Interviewer: The target is phosphoribosylamine--glycine ligase from Corynebacterium, possibly a single domain of it: MSSVFTKIINGELPGRFIYRDDKVAAFLTIEPVAYGHTLVVPVEEVDKWTDIDQATWADMNDIAQQIGDGVIECFGSERAGYMIAGFEVPHAHIHIFPANDMSGYNLSTIMAADETDPAKMDDAAAKLRNFLGTDQNGYLP

The starting binder is a nanobody, numbered sequentially along its chain: QVQLQESGGGLVQPGGSLRLSCAASGSISSLLAMGWYRQPPGKQREWVATILRDDGTNYADSVKGRFAISRDNAKNTVYLQMNDLKPEDTAVYYCNAMRLRGDSWGQGTQVTVSS

Predicted starting complex, target first:
Amino acid sequence: MSSVFTKIINGELPGRFIYRDDKVAAFLTIEPVAYGHTLVVPVEEVDKWTDIDQATWADMNDIAQQIGDGVIECFGSERAGYMIAGFEVPHAHIHIFPANDMSGYNLSTIMAADETDPAKMDDAAAKLRNFLGTDQNGYLP
Amino acid sequence: QVQLQESGGGLVQPGGSLRLSCAASGSISSLLAMGWYRQPPGKQREWVATILRDDGTNYADSVKGRFAISRDNAKNTVYLQMNDLKPEDTAVYYCNAMRLRGDSWGQGTQVTVSS
């Protein structure tokens, strides 16, 4: 049984990838707190972040930090939010999102999938890819 | 809790066609997608096709152009039209309902392609 994030990585479900390589993937969440809200995940399906291989964990956080710089630059937020919860999808994921105050950490402020504007989601992905230098699929040239 | 009922499997000659059906009931409003997987004899289960809530579709390379997934929203039923069947399509076919926290699976329906 594979997680929803594994299905996105394998192409069974669509994803707006920001970054990907053999160990790490990053893509926009479909239920963002703000446009640019990105999930950074290990390609290997690991439930709890405390069980991730240390080298992979380090790579994930390097990418998360770069995406954090990107969300501030691209969306003009005061900060980038960084959060791990992990109670819904059993595949470790770091939330990185534009944040101007503590409300970004309140999950009741998420936009449901039918509340998001697909054009704004596409634009957010394109801005972050351009910031990182990745292609439409999240790969570096 | 989603219940899935598959039907339409059987024995068919190479080059033939079958249509599989999967009726969904229960808490279906939370589904991200529905799809079909298959398990060939002696092999691991593999992905075949996905249909999204907006009717977007995607297929494994091995079935592109031969299989078509579709949905009848009035019946909460997903179909897999399988054309130009080959012996390597022989498998148990499973309907799958995809959610954020795990999947629901049907019991499977056997498809056998043999002369």

Where does it sit?

Designer: Across the target's helical Val4 and Lys7, the loop from Gly11 to Pro14, and another loop around Glu88 and Val89. All structures and binding outcomes here are computed, not measured.

Interviewer: The binder's CDR2 residue Leu52 packs on the target's Pro14. Would L52A be expected to raise or lower binding?

Designer: Lower it sharply, most likely. No reliable pose emerges. Alanine is probably too short to cover the proline ring.

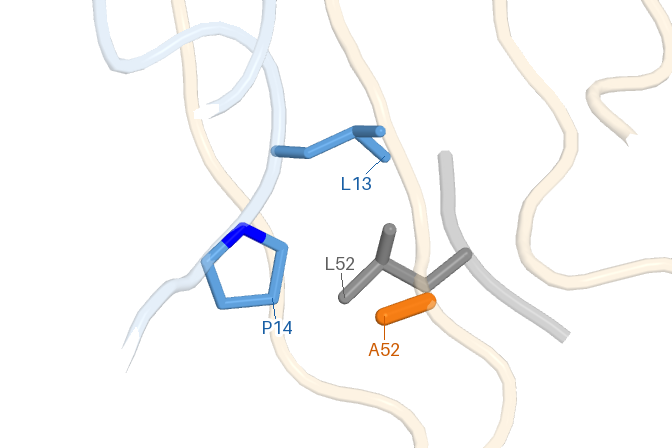
L52A beside the target's Leu13 and Pro14, with the old side chain gray, the new one orange and target residues blue. Dashes in these pictures mark polar contacts in a single prediction; the text counts only contacts that most of the models share.

Interviewer: Thr50, also in CDR2, hydrogen-bonds to the backbone of the target's Glu12. Does T50N damage the interface?

Designer: Yes, binding likely suffers badly, and the pose becomes uncertain. Asparagine can hydrogen-bond too, so threonine's compact, branched shape may matter.

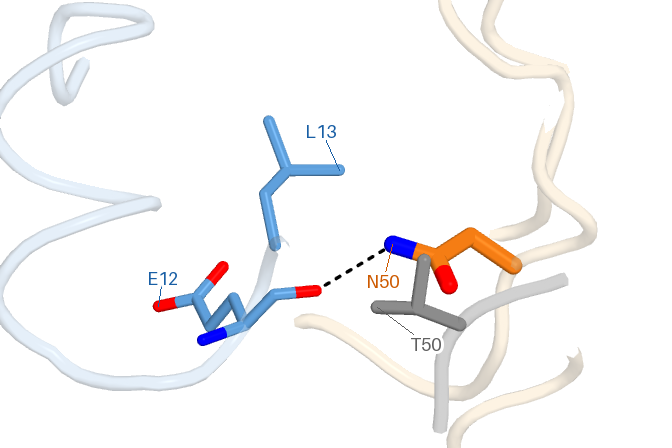
T50N beside the target's Glu12 and Leu13.

Interviewer: Arg53 in CDR2 makes no lasting target contact. Does R53P reduce predicted affinity?

Designer: No, it raises it, and this candidate becomes the incumbent, the design to beat. Proline makes no lasting contact either, so contacts don't explain the gain. It may stiffen the loop.

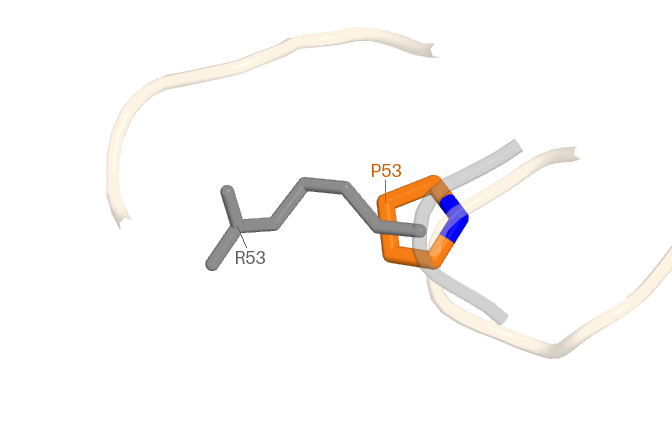
R53P, with no target residue near enough to draw.

Interviewer: Leu32 in CDR1 rests on the target's Val4, Thr50 bonds to Glu12, and Leu100 in CDR3 rests on Val89. True or false: L32F/T50A/L100S would favor binding.

Designer: False; it is predicted to disfavor it strongly. Phe32 still meets Val4, Ser100 lies against Glu88 and bonds to its backbone, and Pro53 reaches the target's Ala113. But Ala50 only grazes Glu12 and Leu13. Losing its hydrogen bond may hurt, though no substitution can be singled out.

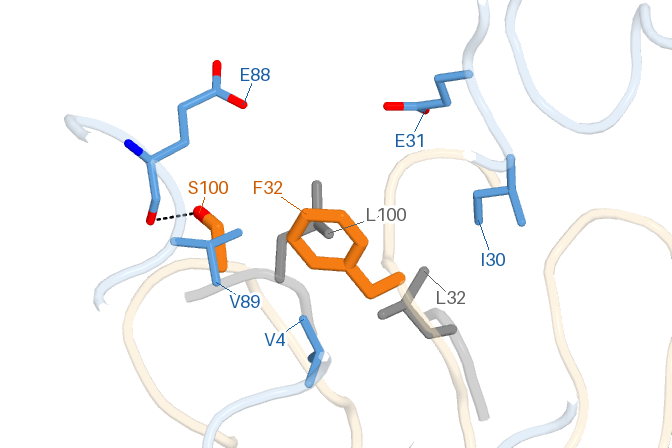
L100S and L32F near the target's Val4, Glu88 and Val89.

Interviewer: How does L52D, replacing the leucine on Pro14, alter recognition of the target?

Designer: Predicted recognition worsens greatly. Aspartate hardly reaches Pro14, and the binder's Asn58 loses its hydrogen bond to the Gly11 backbone. A short, charged group seems a poor cover for a nonpolar ring.

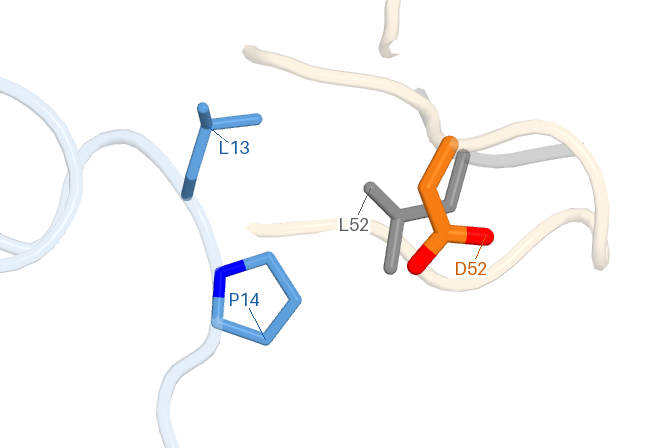
L52D beside the target's Leu13 and Pro14.

Interviewer: The incumbent's Asn58, in CDR2, has that bond to Gly11. Where does N58L land?

Designer: Above the incumbent in the predictions, so it takes over, carrying Pro53 along. Leu58 packs on the target's Leu13 and Pro14, and the binder's framework Trp47 gains contact with Gly11. Burying this greasy patch apparently outweighs the hydrogen bond.

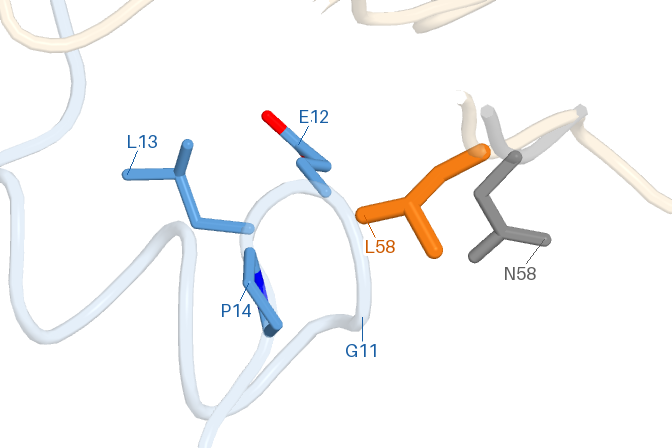
N58L along the target's Gly11, Glu12, Leu13 and Pro14.

Interviewer: Leu52 covers Pro14. In CDR3, Met98 packs on the target's Lys7 and Leu13, while Arg101 leans on Glu88 and bonds to the Phe87 and Glu88 backbones. Would L52W/M98D/R101Y be expected to raise or lower binding?

Designer: Lower it greatly, most likely. The binder adopts a different pose. Trp52 meets the target's Lys127, Asp98 forms salt bridges with Lys120 and Lys127 but sits near the like-charged Asp123, and Tyr101 bonds to the backbone of the target's Asn100. These new contacts apparently cannot replace the original fit.

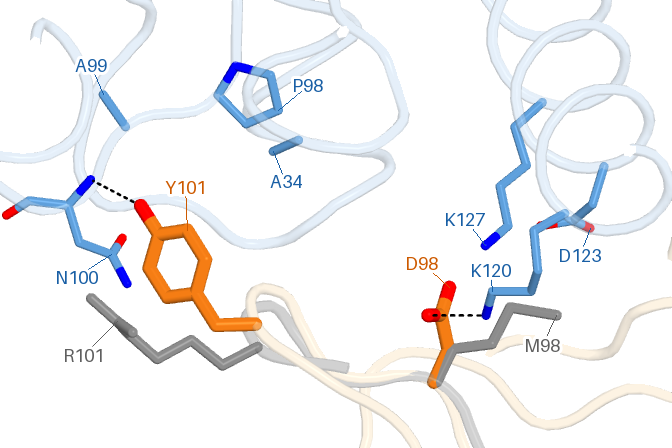
R101Y and M98D near the target's Asn100, Lys120, Asp123 and Lys127, with the old binder laid onto the new pose.

Interviewer: Thr50 bonds to Glu12, Leu58 covers Leu13 and Pro14, and Asp103 in CDR3 forms a salt bridge with the target's Lys7. Does T50K/L58S/D103N damage the interface?

Designer: Yes, binding likely suffers severely, with no dependable pose. The substitutions crowd a small position, remove nonpolar bulk and neutralize a charge, and any of these could be responsible.

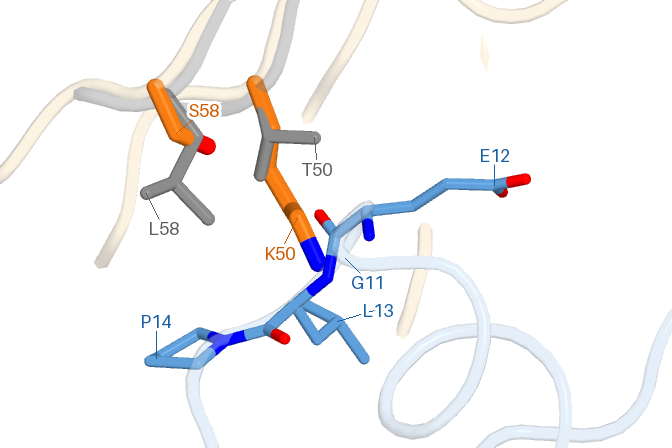
T50K and L58S near the target's Gly11 to Pro14, with the variant laid onto the earlier pose.

Interviewer: Leu100 rests on Val89. Does L100V reduce predicted affinity?

Designer: No, it leaves it about as is, and the incumbent stays. Valine only brushes the target's Val4, Glu88 and Val89, which suggests leucine's packing contributes little.

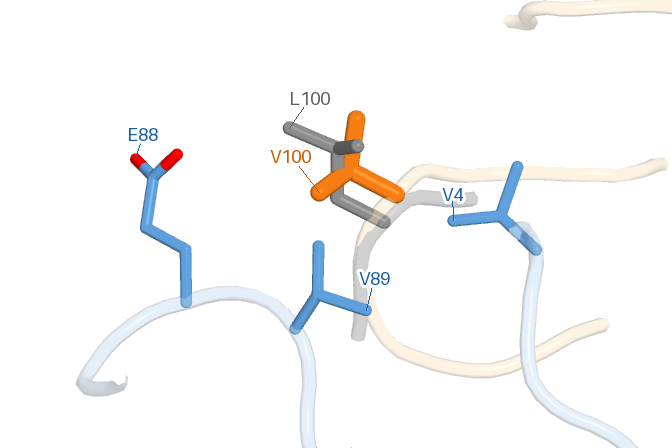
L100V near the target's Val4, Glu88 and Val89.

Interviewer: Arg101 lies on Glu88 and bonds to the backbone there and at Phe87. True or false: R101K would favor binding.

Designer: False; predicted binding is essentially unaffected, so arginine stays. Lysine keeps the packing on Glu88 without the hydrogen bonds, so those seem dispensable.

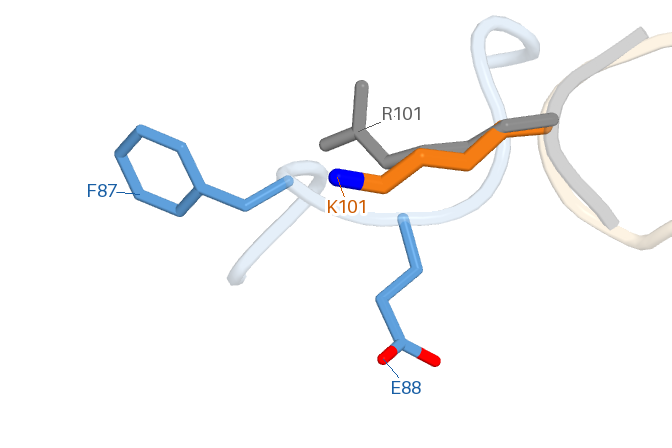
R101K beside the target's Phe87 and Glu88.

Interviewer: Gly102 in CDR3 just grazes the target's Met1. How does G102D alter recognition?

Designer: Modelled recognition is about unchanged, and the substitution isn't kept. Aspartate finds no stable partner, so this position probably lies at the fringe.

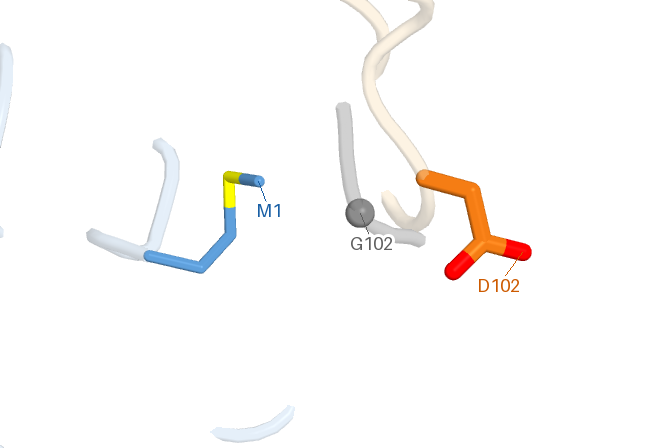
G102D near the target's Met1.

Interviewer: Leu52 sits on Pro14, Leu100 sits on Val89, and Asp103 pairs with Lys7. Where does L52R/L100N/D103S land?

Designer: Far below the incumbent in predicted binding, without a trustworthy pose. Giving up both the leucine on Pro14 and the salt bridge is a plausible cause, though this candidate cannot separate the effects.

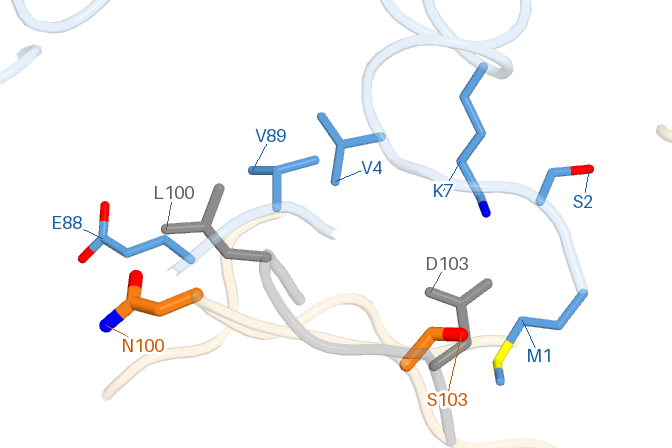
L100N and D103S near the target's Val4, Lys7, Glu88 and Val89, with the variant laid onto the earlier pose.

Interviewer: Within CDR3, Arg99 skims the target's Val4, Leu100 rests on Val89, and Gly102 grazes Met1. Would R99D/L100R/G102S be expected to raise or lower binding?

Designer: Raise it, most likely, and all three substitutions join the incumbent. Arg100 forms a salt bridge with the target's Glu31 while packing on Glu88 and Val89. Asp99 still only skims Val4, Ser102 has no lasting contact, and Arg101 loses its bond to the Glu88 backbone. A long, positive side chain should suit this acidic corner, but its share of the gain isn't isolated.

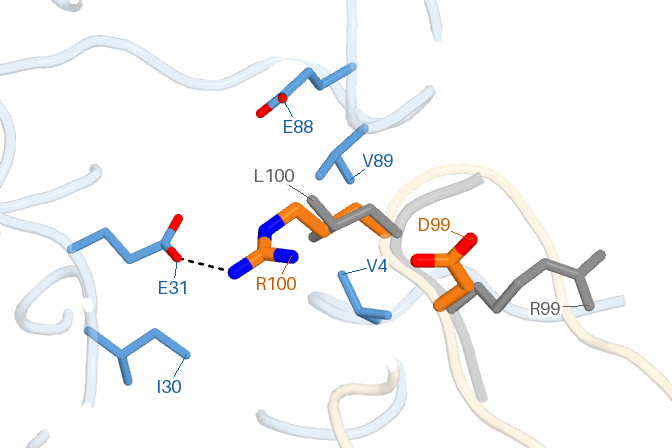
L100R and R99D near the target's Val4, Glu31, Glu88 and Val89.

Interviewer: Leu32 packs on Val4. Does L32P damage the interface?

Designer: Yes, binding likely suffers heavily. Proline makes no steady target contact. It probably lacks the reach to cover Val4, and it may also distort CDR1.

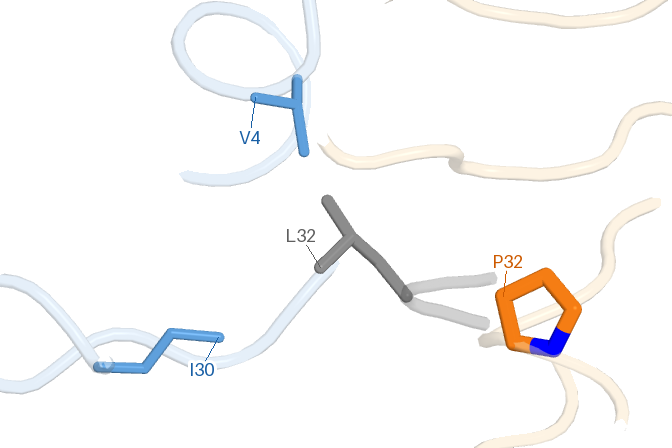
L32P near the target's Val4 and Ile30.

Interviewer: Does L52K, at the leucine covering Pro14, reduce predicted affinity?

Designer: Yes, it reduces it, though less drastically than alanine or aspartate did in earlier incumbents. Lysine still packs on Pro14. Its hydrocarbon stem probably stands in partly for leucine, while its charge is less welcome.

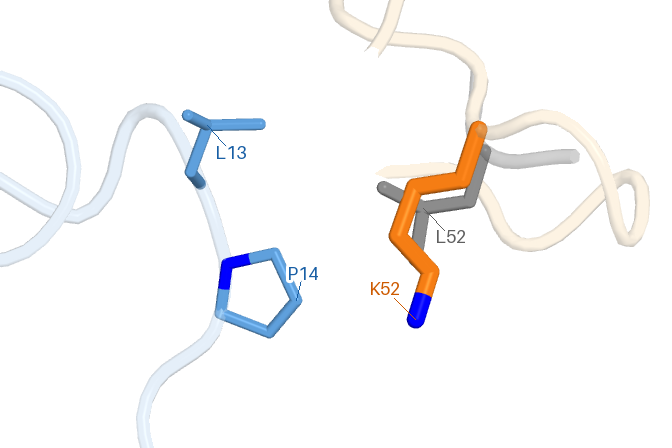
L52K beside the target's Leu13 and Pro14.

Interviewer: Asp103 pairs with Lys7. True or false: D103S alone would favor binding.

Designer: False; it is expected to disfavor it strongly. Serine scarcely reaches Lys7. The binder's framework Tyr37 picks up a hydrogen bond to that lysine, apparently a poor replacement for the salt bridge.

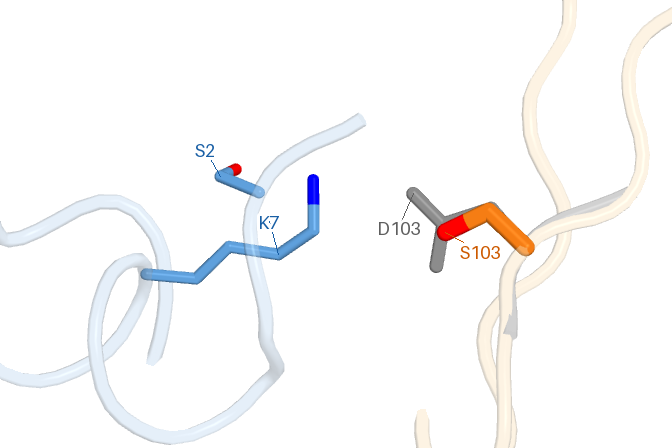
D103S near the target's Ser2 and Lys7.

Interviewer: How does D103Q, at that same salt bridge, alter recognition?

Designer: Predicted recognition worsens greatly. Glutamine packs on the target's Met1 and hydrogen-bonds to Lys7 and the Ser2 backbone. Tyr37 bonds to Lys7 too, and Met98 gains contact with Val4 as Leu32 loses it. Since neutral partners reach Lys7 without rescuing the outcome, the negative charge seems to be what matters.

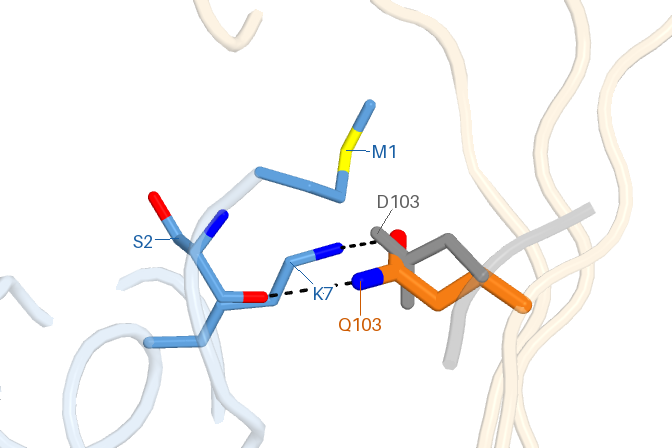
D103Q near the target's Met1, Ser2 and Lys7.

Interviewer: Thr50 bonds to Glu12, Leu58 covers Leu13 and Pro14, and Arg100 pairs with Glu31 while lying on Glu88 and Val89. Where does T50N/L58F/R100A land?

Designer: Far below the incumbent in the predictions. Asn50 keeps the backbone bond here, but Phe58 packs only on Pro14, and Ala100 loses the salt bridge, merely brushing Val4, Glu88, Val89 and Pro90. T50N fared badly alone, so the loss can't be pinned on the missing arginine.

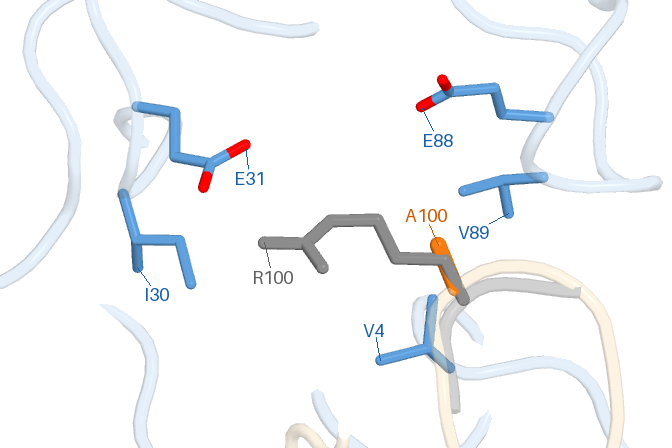
R100A near the target's Val4, Glu31, Glu88 and Val89.

Interviewer: Which design comes out best overall?

Designer: The one carrying R53P/N58L/R99D/L100R/G102S, with a confidently modelled interface and predicted binding far better than the start: QVQLQESGGGLVQPGGSLRLSCAASGSISSLLAMGWYRQPPGKQREWVATILPDDGTLYADSVKGRFAISRDNAKNTVYLQMNDLKPEDTAVYYCNAMDRRSDSWGQGTQVTVSS

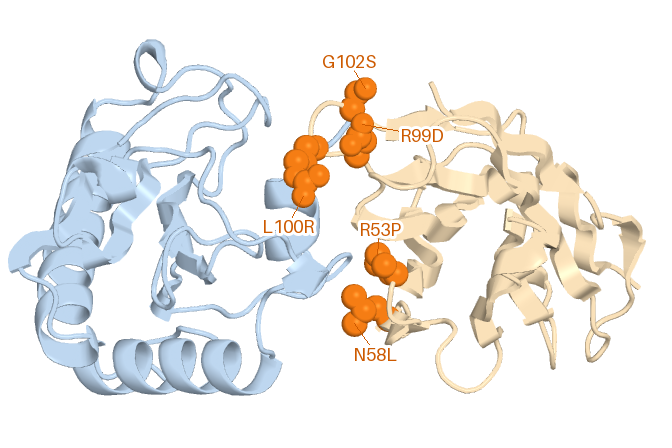
The final complex, with the target pale blue, the binder pale orange and side chains that differ from the start as orange spheres.

Interviewer: What does this target want from a binder?

Designer: The predictions favor nonpolar cover for its exposed hydrophobic residues: leucines at binder positions 52 and 58 over Pro14 and Leu13, and at 32 over Val4. They favor a negative charge at 103 facing Lys7, and threonine at 50 against the Glu12 backbone. Tyr37 bonds to Glu12, Trp47 packs on Gly11 and Glu12, and Met98 lies on Lys7 and Leu13, though none is varied alone.

Proline at 53 is favored despite making no steady contact. So is arginine at 100 reaching Glu31, with the caveat that it arrives alongside Asp99 and Ser102. Positions 101 and 102 tolerate the single substitutions tried. The predictions argue against small or charged residues at 52, asparagine at 50, proline at 32, and trading the Lys7 salt bridge for neutral hydrogen bonds.